# A nanobody on the helical face of a DUF86 protein

The surface we looked at was a patch of helices and connecting loops on a DUF86 domain-containing protein. It offered a tyrosine, a cluster of aliphatic side chains, a pair of serines and a few charges, and a nanobody covered it using all three CDR loops and some framework. Every structure and binding effect here was inferred by computation, and none was observed in an experiment.

The target sequence: MYLDDILEAITKIQGYTEGMNMQSFSASSLVIDAVIRNIEVIGEAAKNLPEEIKEHHPEVPWSQIIGTRNKVVHQYFGVDLDIIWHTLQEELPIFYGQVKQIRSKFTG

The starting nanobody: QVQLVESGGGSVQAGGSLRLSCAASGYTSSIHAIGWFRQAPGKEREGVAALFPSIDSTYYADSVKGRFTVSLDNAKNTVYLQMNSLKPEDTALYYCAALDPETIRRTGTGRFQYWGQGTQVTVSA

Computed backbone of the complex, before any changes:
């Protein structure tokens, strides 16, 4: 289920970055790569969600979430990791709560 | 003082398999990440696979996903990299590396601090 894929990817990102700050995150290439991989998983899973689910939850910025993969690719060409770190710290927990609420409406 | 010792490298033909081992010692607490890096001649060192023990999660670079598997044997304090369906482009010096939470907390760095000496993997066409 794509909702479970989103929740799992966020949980992985939080575990990969546990105990880090912006400075330590920026210095850890393998952790950055693992985070980027899971951001791509989130975007792909959100893209594949049924449109009915997305239409029933207009409070979620689905197009921005799906587009995050493109921002991450742009980051490889020298865009500031501050944007990624801010997303992880400020936006991802809110999105996690939203997806968890949506997921709770389904059995199994 | 964490010490990492790699073994299991060698030469194989394309399509073959190898299993690399990384024996860890001197480790007194949990490890945040333990991973495998590789460096081919004339190329920059790249991350290949990582294990994050506290969340029992793994990461694989796209170039090796589905072919390589990282695992941990807690009884032996040894991390393995099982490499299947090897290709000539997998030829490189493979390193085991570790990042511990104390280094992150004390120094503020996320750089992998402990490195093995490396083990050579050569894949012929």
């Amino acid at each position: 289920m794509y909702l479970d894929d989103i929740l799992e990817a966020i949980t992985k990102i939080q575990g990969y970055t546990e105990g880090m700050n912006m400075q330590s995150f920026s210095a850890s290439s393998l952790v950055i790569d693992a985070v980027i991989r899971n951001i791509e998983v989130i975007g792909e899973a959100a893209k594949n969600l049924p449109e009915e689910i997305k239409e029933h939850h207009p409070e979620v910025p689905w197009s921005q979430i799906i587009g995050t993969r493109n921002k991450v690719v742009h980051q490889y060409f020298g865009v500031d990791l501050d944007i990624i770190w801010h997303t992880l710290q400020e936006e991802l927990p809110i999105f996690y709560g939203q997806v968890k609420q949506i997921r709770s409406k389904f059995t199994g | 003082q964490v010490q990492l010792v790699e073994s299991g490298g060698g030469s194989v033909q394309a399509g073959g398999s190898l299993r690399l081992s990384c024996a860890a010692s001197g480790y007194t607490s949990s490890i945040h990440a333990i991973g495998w890096f590789r460096q081919a001649p004339g190329k920059e060192r790249e991350g290949v696979a990582a294990l994050f023990p506290s969340i029992d999660s793994t990461y694989y670079a796209d170039s090796v996903k589905g072919r390589f598997t990282v695992s941990l044997d807690n009884a032996k304090n040894t991390v393995y990299l099982q490499m299947n369906s090897l290709k000539p482009e997998d030829t490189a010096l493979y390193y085991c590396a570790a990042l511990d939470p104390e280094t992150i907390r004390r120094t503020g760095t996320g750089r992998f601090q402990y490195w093995g000496q490396g083990t050579q993997v050569t894949v012929s066409a």

Numbering ran sequentially along each chain, without an antibody scheme. In the starting model, the target's Leu30 lay against the binder's Phe37, Ala50, Tyr59 and Phe112, while the target's Tyr16 met the binder's His32, Phe52, Ile55 and Ser57. Each design made one change to the best sequence so far, which we called the incumbent.

## In and behind the contact face

We began with I34V, in CDR1, where the binder's Ile34 had no lasting contact with the target. Scoring placed it far below the incumbent in predicted binding. The model could no longer position the nanobody with confidence, and no lost contact explained that. This position usually points into a nanobody's core, so the missing methyl group may have supported the loop.

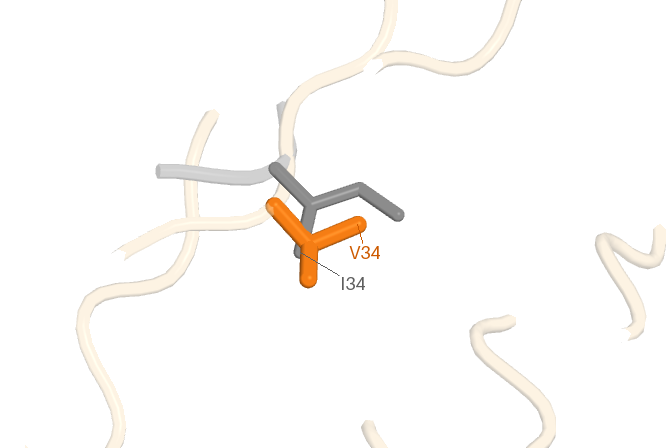
The I34V site, with no target residue near enough to draw; close-ups show the old side chain in gray, the new one in orange and target residues in blue. The close-ups each come from a single predicted structure, whose polar contacts are dashed; the description keeps to bonds found in a majority of the models.

Next came I104A, in CDR3, where the isoleucine rested against the target's Met20. In this variant, predicted recognition of the target was much poorer than in the incumbent. No reliable binding arrangement emerged. Alanine was probably too short to reach the methionine, leaving CDR3 without a hydrophobic foothold.

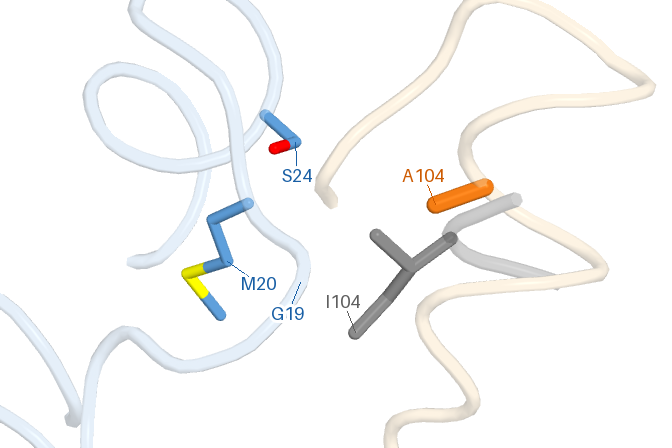
I104A beside the target's Gly19, Met20 and Ser24.

G35S gave a small polar side chain to the binder's Gly35, which only grazed the target's Leu30. This one was a drop, predicted to bind far worse. Its placement on the target became uncertain. A serine here could have crowded the space around the leucine, or put a hydroxyl where it had no partner.

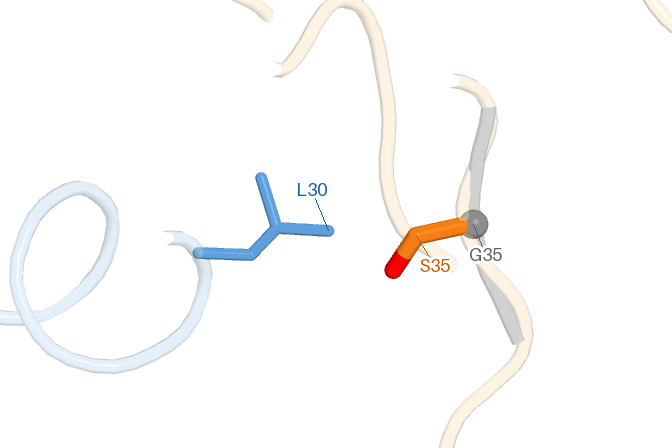
G35S laid onto the earlier design's pose, with the target's Leu30.

G35A tried a plain methyl group at that same glycine beside Leu30. Basically, it pushed predicted binding downward, though less steeply than serine had. Again the model found no convincing fit. Together, the two designs suggested that space was tight and that a larger, polar group cost more, so Gly35 stayed.

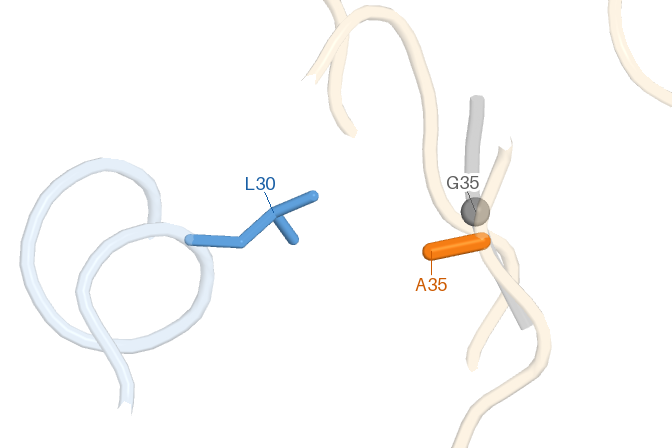
G35A next to the target's Leu30.

S57T added a methyl branch in CDR2, where the binder's Ser57 hydrogen-bonded to the target's Tyr16. The calculation put it far below the incumbent. With no trustworthy complex to inspect, we could only infer why: threonine kept the hydroxyl, but its branch may have crowded the tyrosine or turned that hydroxyl away.

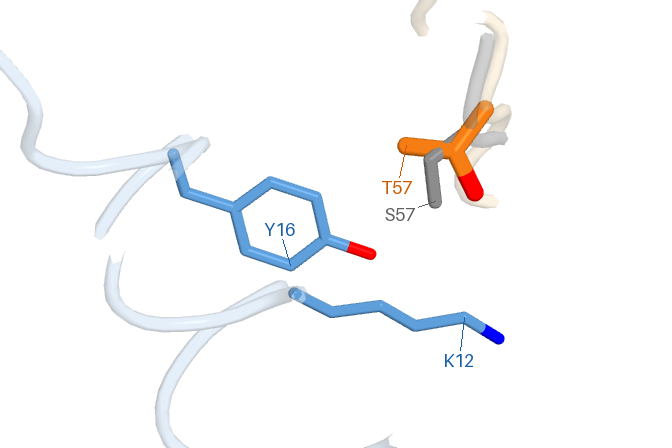
S57T with the target's Lys12 and Tyr16.

## CDR3 along the target's Ala27 and Ser28

R111Y replaced a CDR3 arginine that lay against the target's Ala27. Predicted recognition improved over the incumbent, and we carried this design forward. Tyr111 leaned on the same alanine, so the contacts alone did not explain the gain. A neutral residue may simply have suited this uncharged spot better.

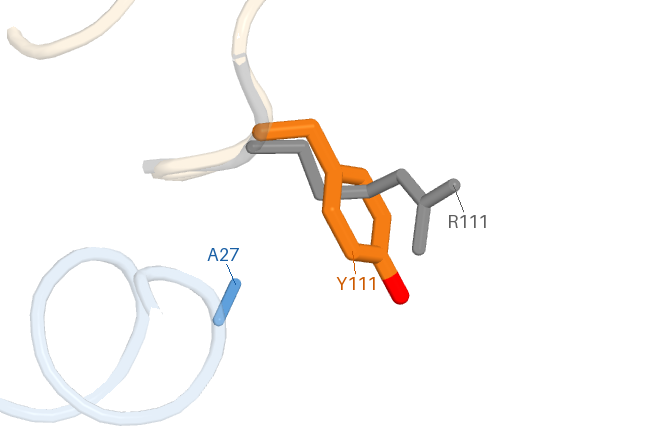
R111Y beside the target's Ala27.

Next door, G110S changed a glycine whose backbone hydrogen-bonded to the target's Ser28. We dropped it, since it was expected to bind far worse than the new incumbent. The model lost confidence in how the partners met. A backbone bond needs a close approach, which a side chain could have blocked, and the loop may also have needed glycine's unusual backbone angles.

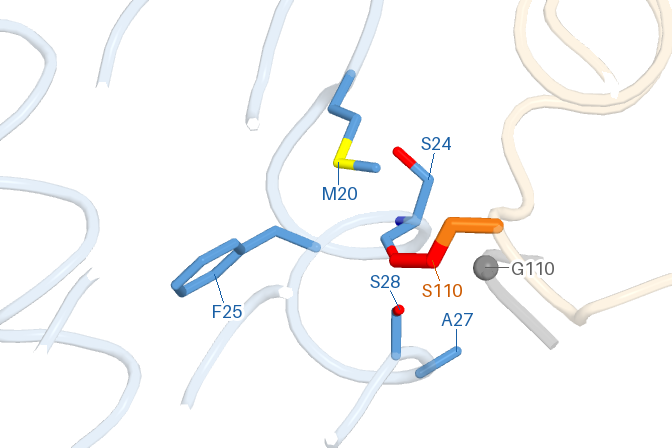
G110S among the target's Met20, Ser24, Phe25, Ala27 and Ser28.

## The aromatic residues of CDR2

Y59S took the ring from the binder's Tyr59, which stretched across the target's Leu30, Asp33, Ala34 and Arg37. Basically, it sent predicted binding sharply downward. No dependable pose remained. The tyrosine had covered about two turns of helix, and serine presumably left most of that surface bare.

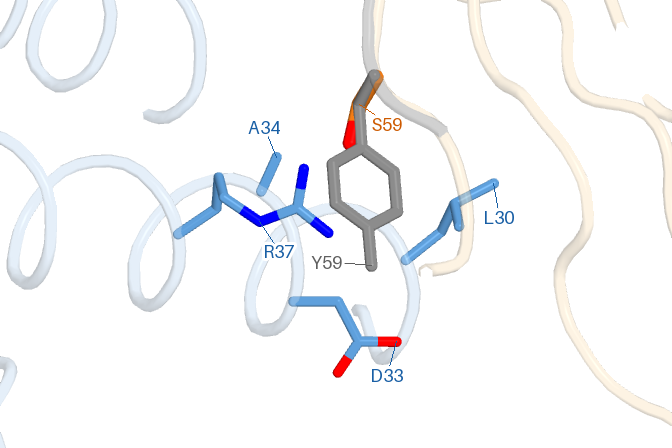
Y59S laid onto the earlier design's pose, with the target's Leu30, Asp33, Ala34 and Arg37.

Y59K put a long, positive side chain in place of the same tyrosine, whose neighbors included the target's acidic Asp33. Scoring placed its predicted binding far below the incumbent's. The complex was again poorly defined. Lysine might have been repelled by the target's Arg37, but the simplest reading of both designs was that this position needed a broad ring.

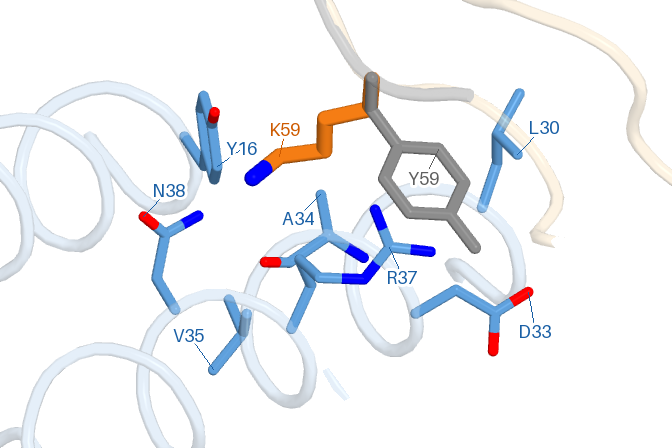
Y59K laid onto the earlier design's pose, with target residues including Leu30, Asp33, Ala34 and Arg37.

F52L changed the phenylalanine that sat against the target's Tyr16, Val31 and Ala34. In this variant, modelled recognition was much poorer, and the incumbent stood. The nanobody could not be placed reliably. Hydrophobicity was apparently not enough, perhaps because leucine lacked the reach and flat face to bridge those residues.

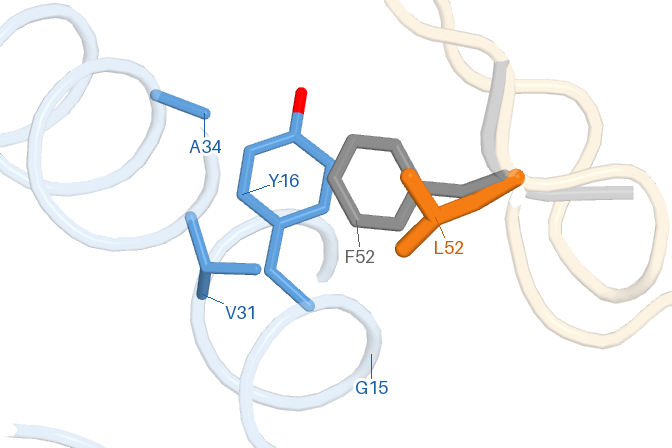
F52L laid onto the earlier design's pose, with the target's Gly15, Tyr16, Val31 and Ala34.

## Around the target's Leu30 and Tyr16

A33I enlarged a CDR1 alanine that made no consistent contact with the target. This one was a keeper, predicted to bind better, and it joined Tyr111 in the incumbent. Ile33 lightly brushed the target's Leu30 and Val31, while the binder's His32 lost a contact with the target's Glu18. The larger side chain plausibly filled spare room beside the hydrophobic patch.

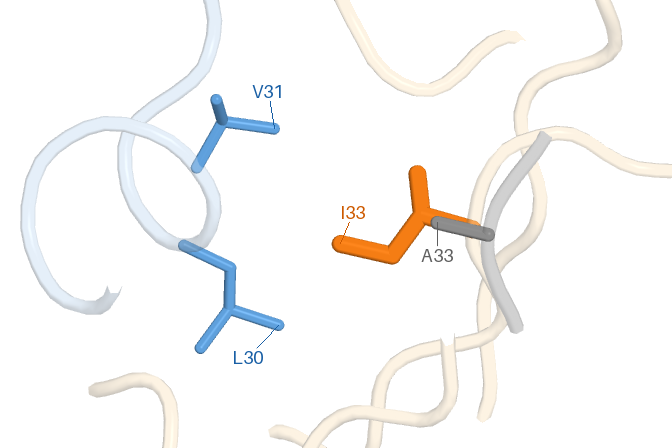
A33I with the target's Leu30 and Val31.

S57N returned to the binder's Ser57, which now both hydrogen-bonded to the target's Tyr16 and nestled against it. The change drove computed binding far downward. No well-defined complex came back. Asparagine and threonine can both form hydrogen bonds, so their shared result suggested that serine's small size mattered too.

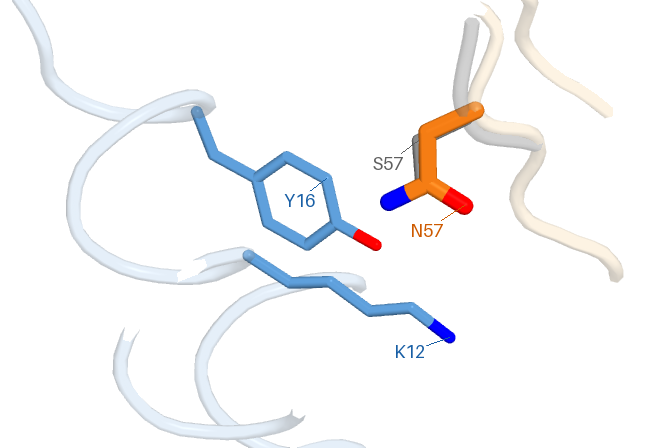
S57N laid onto the earlier design's pose, with the target's Lys12 and Tyr16.

I55L swapped in an isomer of the CDR2 isoleucine that covered the target's Gly15 and Tyr16. The prediction placed it far below the incumbent. Its docking was too uncertain to read contacts from. Since size and greasiness were nearly unchanged, shape was the likely issue: isoleucine's branching may have fitted the shallow surface over the glycine better.

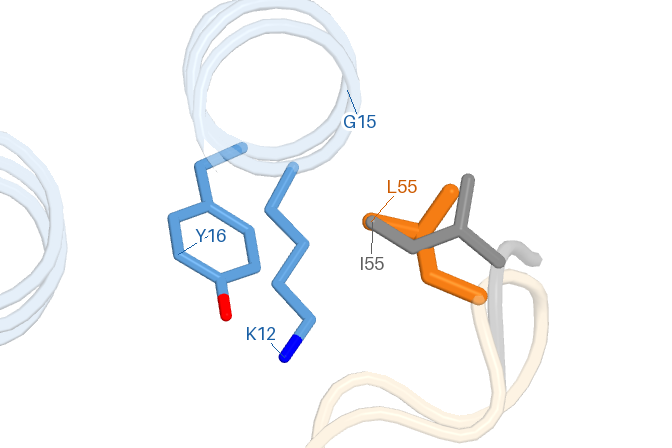
I55L with the target's Lys12, Gly15 and Tyr16.

## CDR3 near the target's Ser24 and Ala27

G110T put a branched residue at the binder's Gly110, whose backbone still bonded to the target's Ser28. Predicted recognition was far poorer than in the incumbent. As with serine, no credible pose was found, which strengthened the inference that this part of the loop needed glycine's compactness or flexibility.

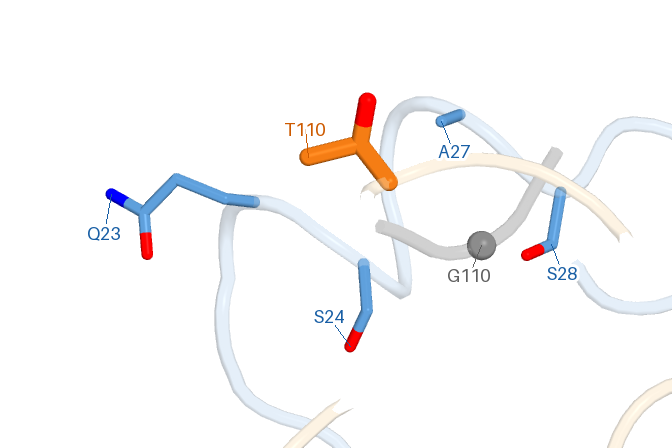
G110T with the target's Gln23, Ser24, Ala27 and Ser28.

Y111Q replaced the tyrosine acquired earlier, which rested on the target's Ala27. It was a keeper, expected to bind better, and it became the incumbent with Ile33 retained. Gln111 only skimmed the target's Ala27 and Ser28, while the binder's His32 gained packing against the target's Tyr16. The ring was evidently dispensable. Both replacements lacked arginine's charge, and the slimmer glutamine may also have let the nanobody settle more comfortably.

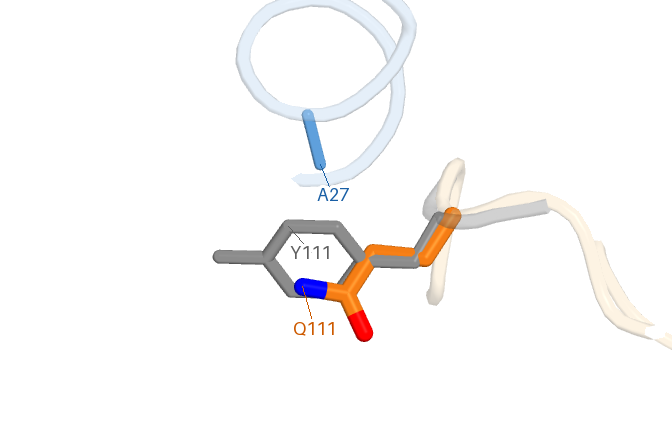
Y111Q beside the target's Ala27.

T103N changed a CDR3 threonine that had no sustained contact with the target. Basically, it pushed predicted binding a long way down. Asn103 made no sustained contact either, so the interface offered no explanation. The threonine may have helped shape the loop that presented the neighboring Ile104.

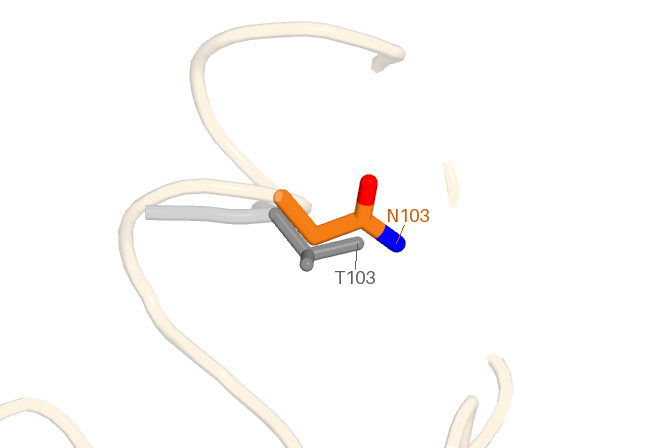
The T103N site, with no target residue near enough to draw.

T109S removed a methyl group from the binder's Thr109, which just brushed the target's Ser24. Scoring placed its predicted binding about level with the incumbent, which we kept. Ser109 made the same glancing contact, suggesting that the methyl contributed little.

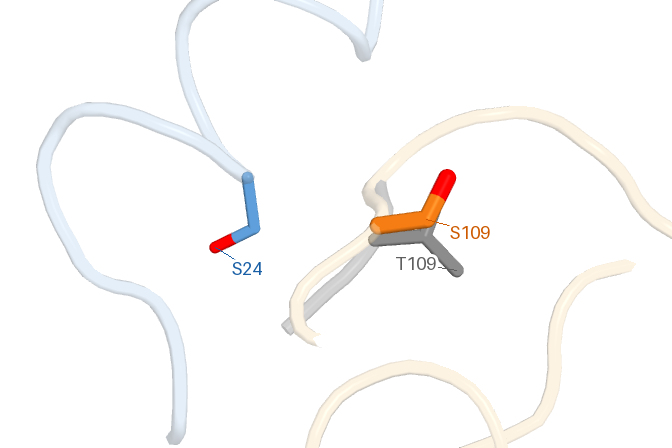
T109S beside the target's Ser24.

## The whole interface

The best design carried A33I and R111Q, the latter reached by way of tyrosine. It was predicted to bind far better than the starting nanobody, and its interface was modelled with confidence, with Ile33 now seated against the target's Leu30.

Its sequence: QVQLVESGGGSVQAGGSLRLSCAASGYTSSIHIIGWFRQAPGKEREGVAALFPSIDSTYYADSVKGRFTVSLDNAKNTVYLQMNSLKPEDTALYYCAALDPETIRRTGTGQFQYWGQGTQVTVSA

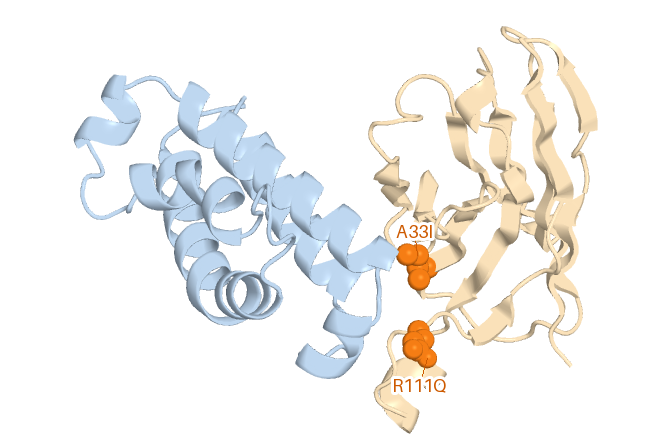
The whole final complex, with the target in pale blue, the binder in pale orange and the side chains changed by A33I and R111Q as orange spheres.

So what did this target want? The predictions favored a close hydrophobic enclosure for its Leu30, built from the binder's Ile33, Phe37, Ala50, Tyr59 and Phe112, with glycine leaving room at position 35. They favored aromatic rings at binder positions 52 and 59, isoleucine at 55 and a small serine at 57 against the target's Tyr16. The binder's His32 bonded to that tyrosine's backbone, and its Asp62 formed a salt bridge with the target's Arg37, though neither position was varied.

In CDR3, the predictions favored a substantial hydrophobic residue at 104 for the target's Met20, glycine at 110 for the backbone bond to Ser28, and a neutral residue at 111, with glutamine the best of those tried. They argued against removing the CDR2 rings, adding side chains at the two glycines, and assuming that a conservative swap was safe, even at the binder's Ile34 and Thr103, which had no steady hold on the target.